# A nanobody interface on a Campylobacter Tram-like protein

Target, the Tram-like protein (possibly a single domain of it): MIKILEQTIKALKLNLKPYDLSMLTRKKSYICAKDQNNILFMYTGKTKFLMKDALFLENLAQQININNKYFFSMASLCSKAKNHLEMKGFNIYVAL

Starting nanobody: QWQLVESGGGLVQAGGSLRLSCTASGFTFSDFMMGWYRQTAGNEREWVAFIPTDGGTEYADSVKGRFTISRDNAKNTVYLQMNSLKPEDTAVYYCAAFKIENRRLNSYWGQGTPVTVSS

This is the structural model for those sequences.
């Protein structure tokens, strides 16, 4: 697990366990941790996170179906994508 | 007011080395994750390296084994040692500081230091 993910979990006062996304997607730019009630996705890609990426992440989160959703992006995040995920109940954190 | 000041950029031949420094003021440096980003013309800033508050460094795949991030909390300074430099490492390098507080990400950015790697 990336140390940034671990520090984010601690800062949110959560106790999440790593969750392997390989059964749901072949994308390598996401890492994930969850428990029964909380899920945190981290985008580790280099490119700007766009609306198409938000739709992908929303679909992925629906397949896992956990109530409290967190998203941390290491790359910049377009405002349409951010607004969409917030409307879908994601708590958004962006490095850029 | 807070400040991040990068230094150490310049022109270097391929295969060479540079050490970037970033000195912070106006905030509690030891509470922040520190990182380096880089930007080439016409592209978005990209992540290069991070150093969390409690250790454990992270690197982009393109720089693993060549670049080393470190920090000195007594000097409020983060470093990027860049070895075995390649022309594709040519970019403006930005220092960044991040802290999650009250479910919000606080971020501070330096002005950037240019690095040019000639073949």
């Amino acid at each position: 697990m990336i140390k940034i993910l671990e520090q984010t979990i601690k800062a949110l006062k959560l106790n999440l366990k790593p969750y392997d996304l390989s059964m749901l997607t072949r994308k390598k730019s996401y890492i994930c941790a969850k428990d029964q009630n909380n899920i945190l996705f981290m985008y580790t890609g280099k490119t700007k996170f766009l609306m198409k990426d938000a739709l992908f992440l929303e679909n992925l989160a629906q397949q896992i179906n956990i109530n409290n959703k967190y998203f941390f992006s290491m790359a910049s995040l377009c405002s349409k994508a951010k607004n969409h995920l917030e409307m879908k109940g994601f708590n958004i954190y962006v490095a850029l | 007011q807070w400040q991040l000041v990068e230094s150490g950029g310049g022109l270097v031949q391929a295969g060479g080395s540079l050490r970037l420094s970033c000195t912070a003021s106006g905030f509690t440096f030891s509470d922040f994750m520190m990182g380096w980003y880089r930007q080439t013309a016409g592209n978005e800033r990209e992540w290069v390296a991070f150093i969390p508050t409690d250790g454990g460094t992270e690197y982009a795949d393109s720089v693993k084994g060549r670049f080393t991030i470190s920090r000195d909390n007594a000097k409020n300074t983060v470093y990027l040692q860049m070895n075995s430099l390649k022309p594709e490492d040519t970019a403006v390098y930005y220092c960044a500081a991040f802290k999650i507080e009250n479910r919000r990400l606080n971020s501070y950015w330096g002005q950037g230091t240019p690095v040019t790697v000639s073949s």

The site includes the target's N-terminus and first helix (M1 to L12), a strand and loop surface around Y70, F72, M74 and Y93 to L96, and a loop carrying K46 and K48. The nanobody's CDR1 and CDR2 face the helix, CDR3 spans helix and strands, and its framework meets target K48, M74 and L96.

Numbering runs sequentially along each chain, without an antibody scheme. All structures are computed, as is every verdict of stronger, weaker or unchanged binding; nothing is measured. Each round makes replacements in the reference, the best nanobody so far.

## CDR2 and CDR3 along the helix and strands

Round 1 makes T53A/G55I. Binder T53 lies against target Q7 and hydrogen-bonds to it through both backbone and side chain, while G55 grazes target K3. The variant ranks about level, and the reference stays. A53 keeps only the backbone bond and I55 gains little contact, suggesting that the threonine side chain is dispensable here.

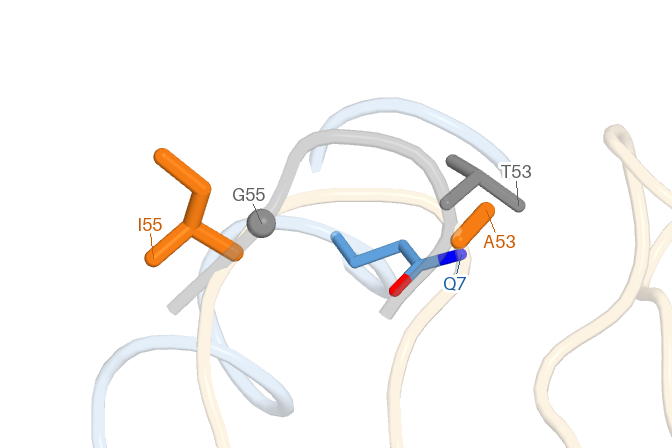
T53A/G55I near target Q7, with old side chains in gray, new ones in orange and target residues in blue. Here and below, any dashes link polar atoms that lie close in one sampled model; only those that persist from model to model count as bonds in the text.

Round 2 tries G56S/I100R/L105V. Binder G56 skims target K3, I100 rests on target T8, A11 and Y93, and L105 covers target Y93 and V94. This ranks lower and is dropped. No reliable pose emerges, but a charge and a shorter side chain plausibly suit this largely nonpolar patch poorly.

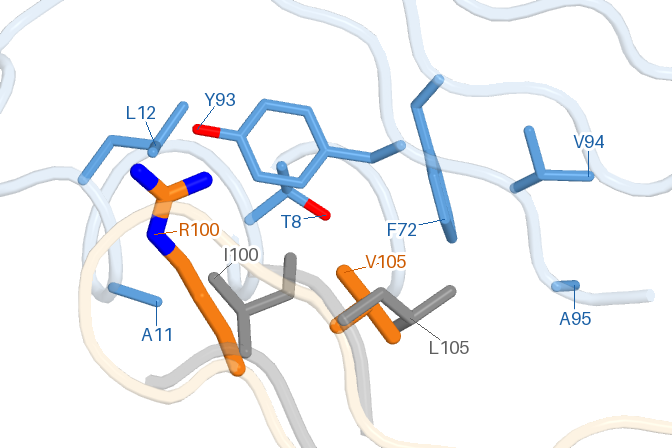
I100R/L105V overlaid on the reference pose, with target T8, A11, F72, Y93 and V94.

Round 3 brings P52A/F98L, where binder P52 touches target K3 and F98 touches target A95. The pair ranks higher and becomes the reference. A52 now meets target Q7 and L98 stays on A95, although binder R103 loses its bonds to target Y70 and Y93. Smaller side chains may seat the loops better, but the contacts offer no clear explanation.

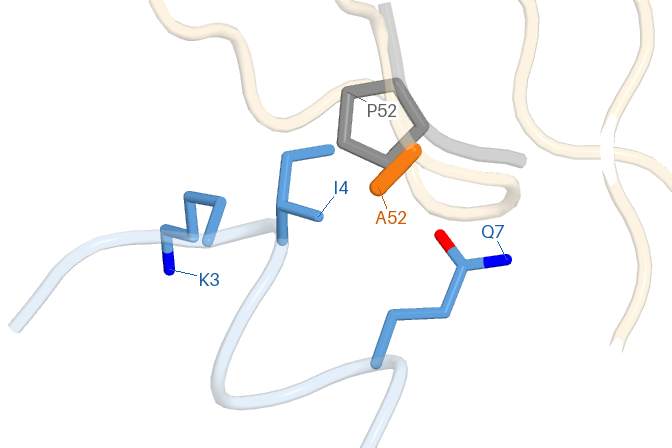
P52A beside target K3, I4 and Q7.

## Around the target's N-terminus

Round 4 tests M33N/E58F. Binder M33 sits against target I4, Q7 and F72, and E58 against target I2. The design ranks far lower and is set aside. Its placement is uncertain; asparagine may give up methionine's nonpolar contact, and a phenyl ring cannot accept the hydrogen bonds that a carboxylate can.

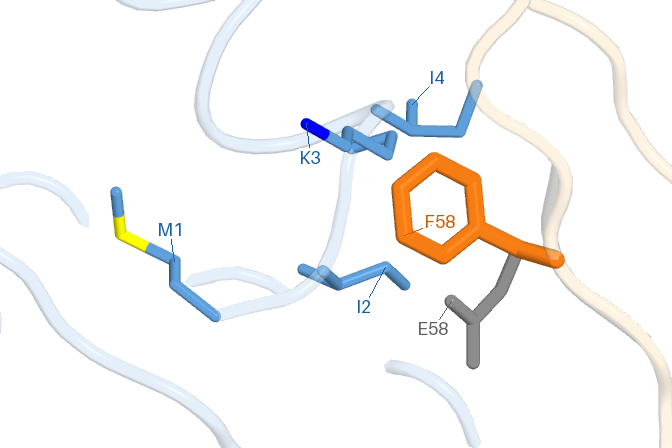
E58F overlaid on the reference pose, with target M1 to I4.

Round 5 makes M33Y/F50N. Both old residues touch target I4, with M33 also reaching target Q7 and F72, and F50 reaching target M74. It ranks far lower, leaving the reference in place. With no dependable pose, one can only infer that crowding at 33 or a missing ring at 50 disturbs the cover over I4.

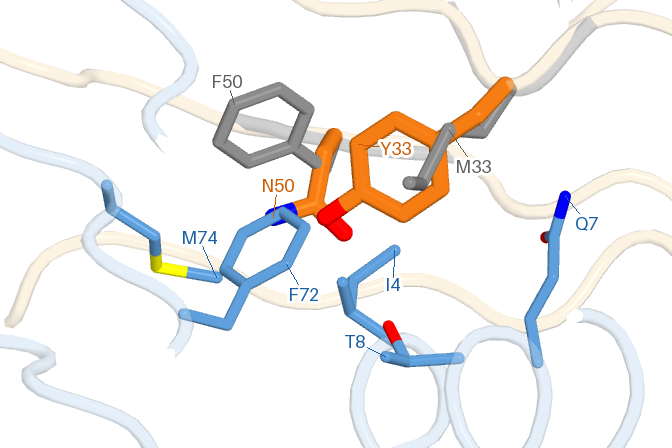
M33Y/F50N overlaid on the reference pose, with target I4, Q7, F72 and M74.

Round 6 combines F29I/E58D/L98Q. Binder F29 has no lasting target contact, E58 touches target I2, and L98 touches target A95. The result ranks higher, and all three replacements carry forward. D58 hydrogen-bonds to the backbone of target M1, K3 and I4, and Q98 to that of A95, while binder Y37 loses its bond to target M74. The first turn of a helix exposes backbone NH groups, and a short aspartate is well suited to capping them. That is a likely contribution, though the round does not isolate it.

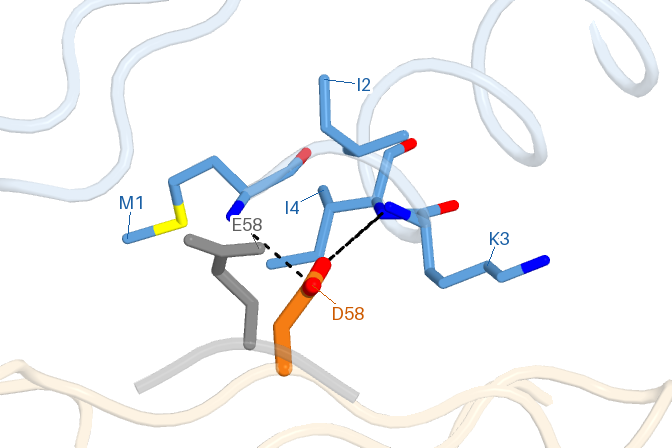
E58D at target M1, I2, K3 and I4.

Round 7 tries F50Y/D58F/L105M. Binder F50 now contacts target K3, I4 and Q7, D58 caps the helix, and L105 meets target F72 and V94. The variant ranks far lower and is discarded. It cannot be placed with confidence; loss of the cap is a plausible cause.

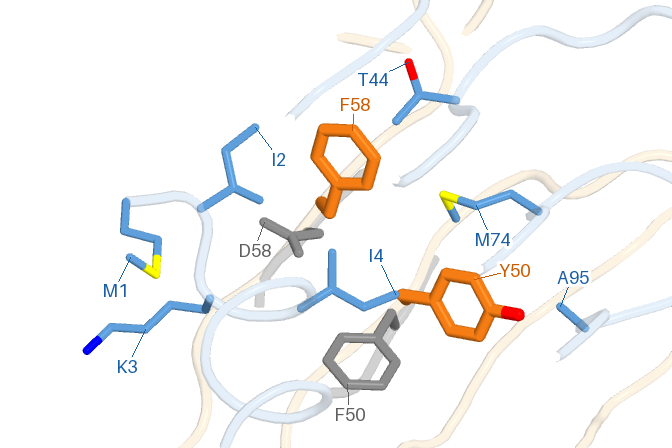
D58F and F50Y with target M1 to I4, T44 and M74.

Round 8 makes F32Y/M33I/D58E. Binder F32 holds no steady contact, M33 touches target Q7 and F72, and D58 bonds to the target's N-terminal backbone. These replacements rank far lower and are not kept. The pose is unresolved, but glutamate may overreach the capping site, or branched isoleucine may fit less well than flexible methionine.

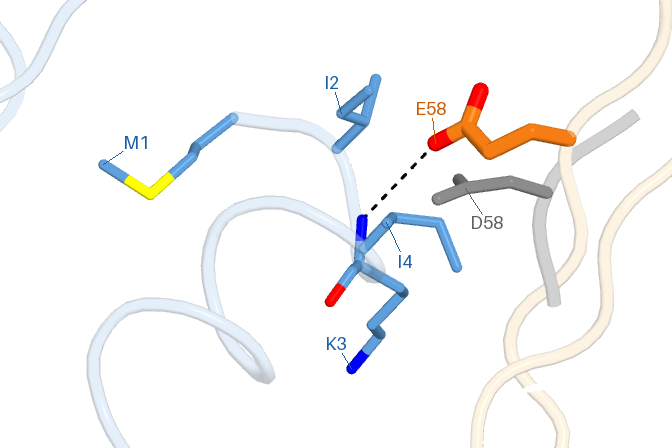
D58E beside target M1 to I4.

Round 9 tests F32Y/A52V/Q98L. Binder F32 lacks a stable contact, A52 touches target Q7, and Q98 bonds to the backbone of target A95. The design ranks far higher and takes over as the reference. V52 spans target K3, I4 and Q7, L98 rests on A95, and Y32 still has no steady partner. Binder M33 regains target I4 and Y37 regains its bond to target M74, although binder R38 comes near the like-charged target K46. Valine probably fills space that alanine leaves open, but the gain belongs to the set.

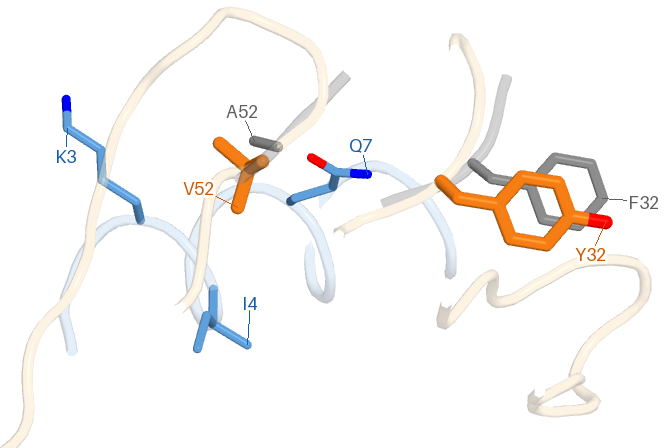
A52V and F32Y with target K3, I4 and Q7.

## The helix flank and the patch beside Y93

Round 10 brings G56T/D58E/I100F. Binder G56 brushes target K3, D58 bonds to the backbone of target M1 through I4, and I100 nestles among target T8, A11, F72 and Y93. It ranks far lower, so the reference holds. T56 meets K3, but E58 loses the bonds to I2 and I4, F100 trades F72 for target L12, and binder V52 loses K3 and I4. The larger side chains may push CDR2 off its seat.

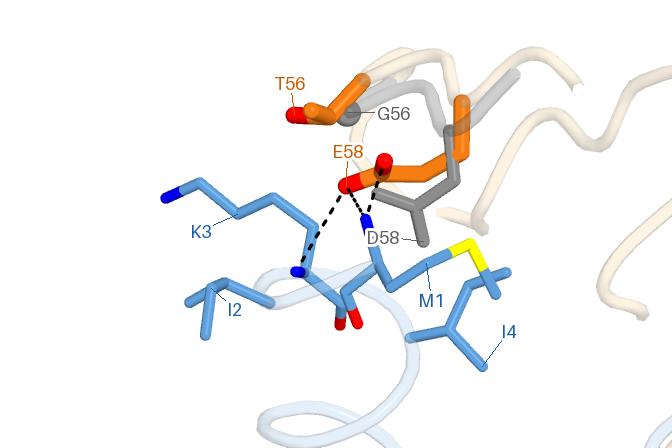
D58E and G56T near target M1 to I4.

Round 11 makes T57Q/D58Y/I100L. Binder T57 only grazes target K3, while D58 holds the cap and I100 lies between the target's helix and strands. The variant ranks far lower and is dropped. No trustworthy pose results. Tyrosine probably cannot reproduce the cap, and leucine's own effect is unknown.

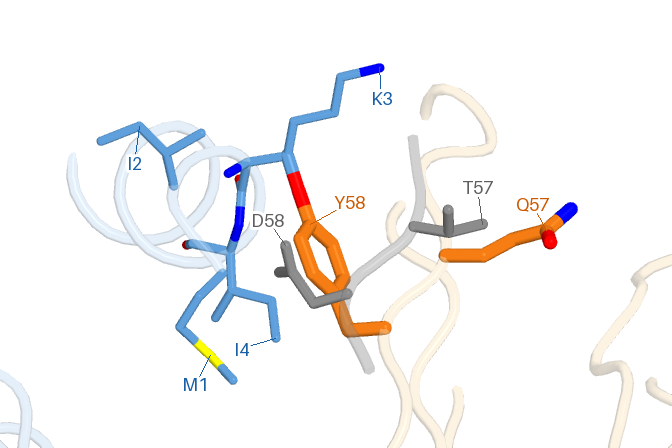
D58Y and T57Q near target M1 to I4.

Round 12 tries F50L/G56R/S107G. Binder F50 bridges target I4 and M74, while G56 and S107 have marginal contact with target K3 and A95, respectively. Ranking far lower, it leaves the reference unchanged. The pose is uncertain; leucine may not span the ring's footprint, and arginine may be repelled by K3.

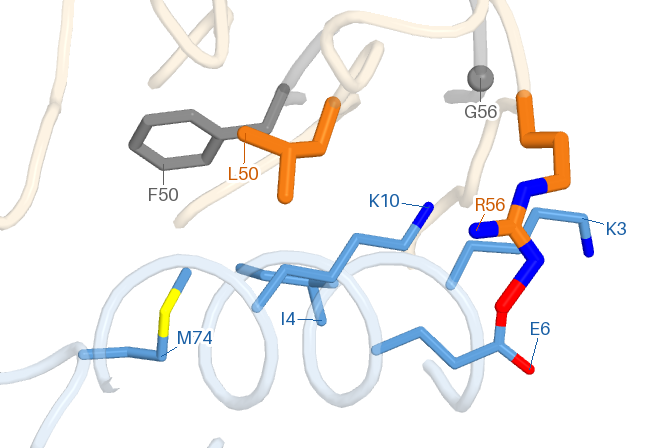
F50L and G56R with target K3, I4, E6, K10 and M74.

Round 13 tests D31S/I100M/S107Y. Binder D31 skims target Q7, S107 skims target A95, and I100 contacts target T8, A11, F72 and Y93. The set ranks far lower and is rejected. M100 exchanges T8 for target L12, while S31 and Y107 contribute little contact. Binder L105 loses Y93, and binder S62 loses its bond to target K46. CDR3 may have shifted, though these modest changes hardly explain so large a drop.

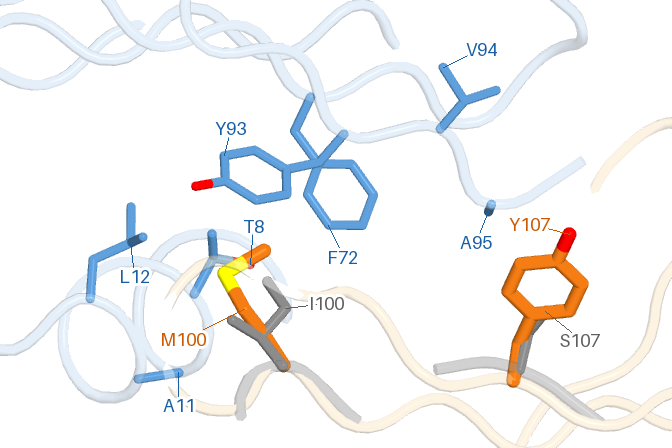
I100M and S107Y with target T8, A11, L12, F72, Y93 and A95.

## The helix face at K3, I4 and Q7

Round 14 makes M33E/V52N/N106T. Binder M33 and V52 share target I4 and Q7, V52 also reaches target K3, and N106 has no regular partner. This ranks far lower and goes no further. The complex is not confidently modelled, but burying polar groups against I4 would probably be costly.

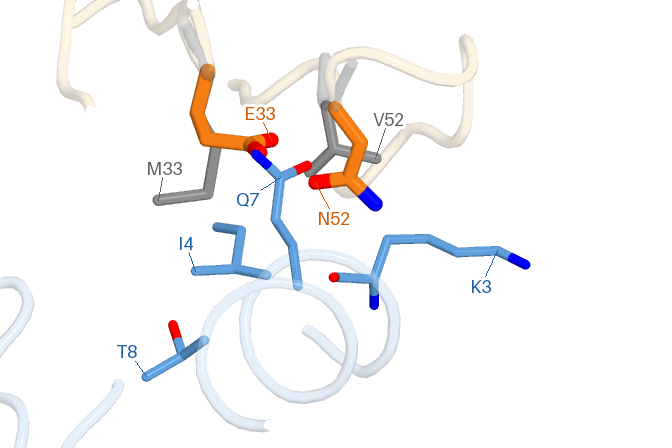
M33E and V52N overlaid on the reference pose, with target K3, I4, Q7 and T8.

Round 15 combines V52M/D58S/L105W. Binder V52 lies on the helix, D58 caps it, and L105 touches target F72 and Y93. The design ranks far lower, and the reference stands. Without a reliable pose, the suspects are extra bulk at 52 or 105 and the lost carboxylate at 58.

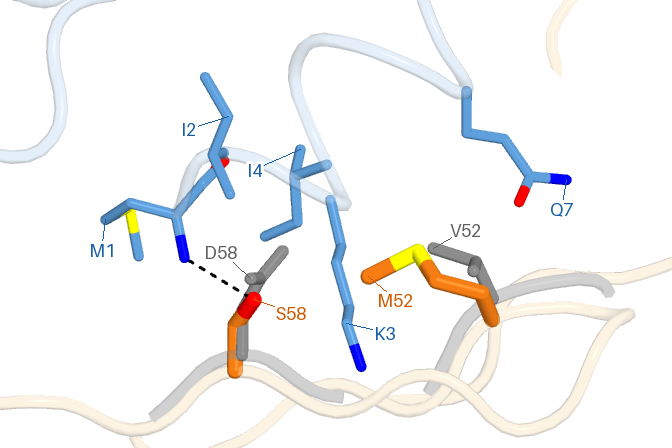
D58S and V52M with target M1 to I4 and Q7.

Round 16 tries V52H/L98V/I100V. Binder V52 meets target K3, I4 and Q7, L98 meets target A95, and I100 fills the patch beside target Y93. It ranks far lower and is set aside. Its placement is unresolved; histidine may crowd the helix while the valines fall short of their partners.

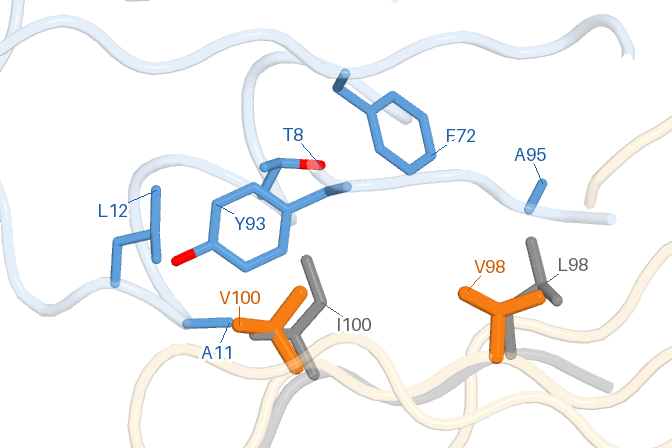
I100V and L98V with target T8, A11, F72, Y93 and A95.

Round 17 brings V52L/D58Y/I100H, replacing the binder residues on the helix face, at the cap and beside target Y93. The variant ranks far lower and is not retained. No dependable pose is found, and added bulk, loss of the cap or polarity at 100 could each contribute.

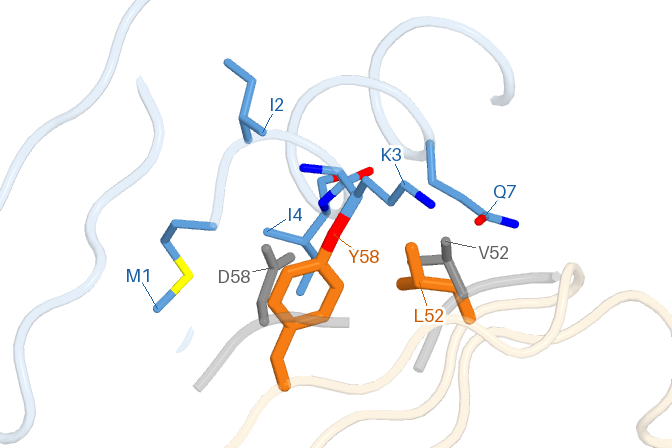
D58Y and V52L with target M1 to I4 and Q7.

Round 18 makes I29F/V52P/D58E, each a return to the starting residue. Binder I29 has no steady contact, V52 covers target K3, I4 and Q7, and D58 bonds to target M1 through I4. The reversion ranks far lower, and the reference stays. F29 finds no partner, P52 reaches only K3, and E58 bonds only to M1. Binder R103 also loses its bond to target Y93. This supports roles for valine and aspartate without separating them.

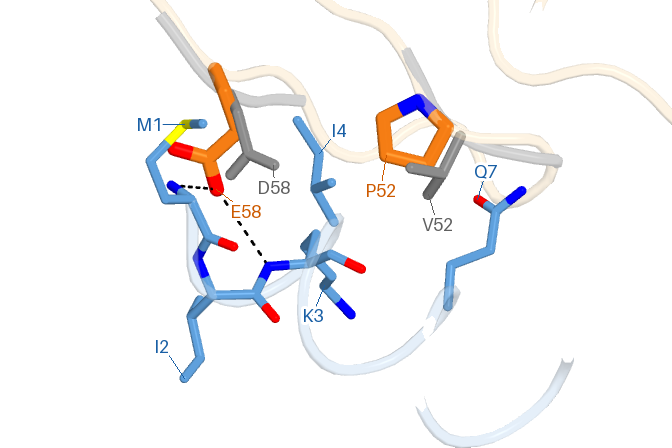
D58E and V52P with target M1 to I4 and Q7.

## The whole interface

The best design is the round 9 reference, which carries F29I/F32Y/P52V/E58D/F98L. It ranks far higher than the start, and its interface is confidently predicted.

Final nanobody: QWQLVESGGGLVQAGGSLRLSCTASGFTISDYMMGWYRQTAGNEREWVAFIVTDGGTDYADSVKGRFTISRDNAKNTVYLQMNSLKPEDTAVYYCAALKIENRRLNSYWGQGTPVTVSS

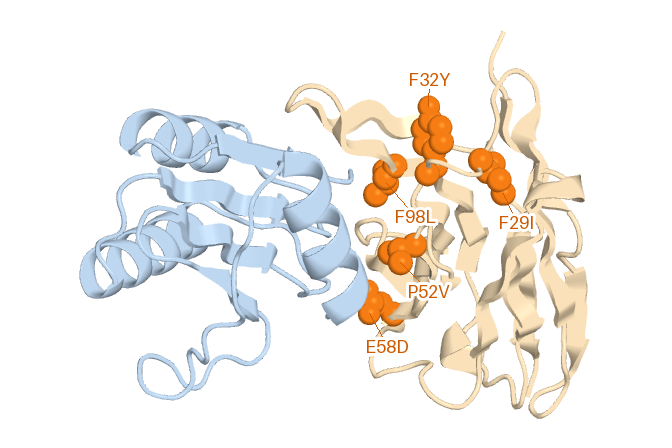
The final complex, with the target in pale blue, the binder in pale orange and side chains that differ from the start as orange spheres.

The predictions favor a binder that caps the target's first helix and covers its side with closely fitting nonpolar residues. That means aspartate at binder position 58 for the backbone of target M1 to I4, compact valine at 52, and binder M33 and F50 around target I4. In CDR3 they favor aliphatic side chains: L98 on target A95, I100 among target T8, A11, F72 and Y93, and L105 on F72 and Y93. Binder Y37, R45, W47 and W109 cover target M74 and L96, and binder E46 pairs with target K46, though none of these is varied.

Designs with a longer or aromatic residue at 58, polar residues at 33, 50 or 100, or anything larger than valine at 52 rank lower than their reference. These are the choices the predictions discourage, bearing in mind that each is tested only alongside other replacements.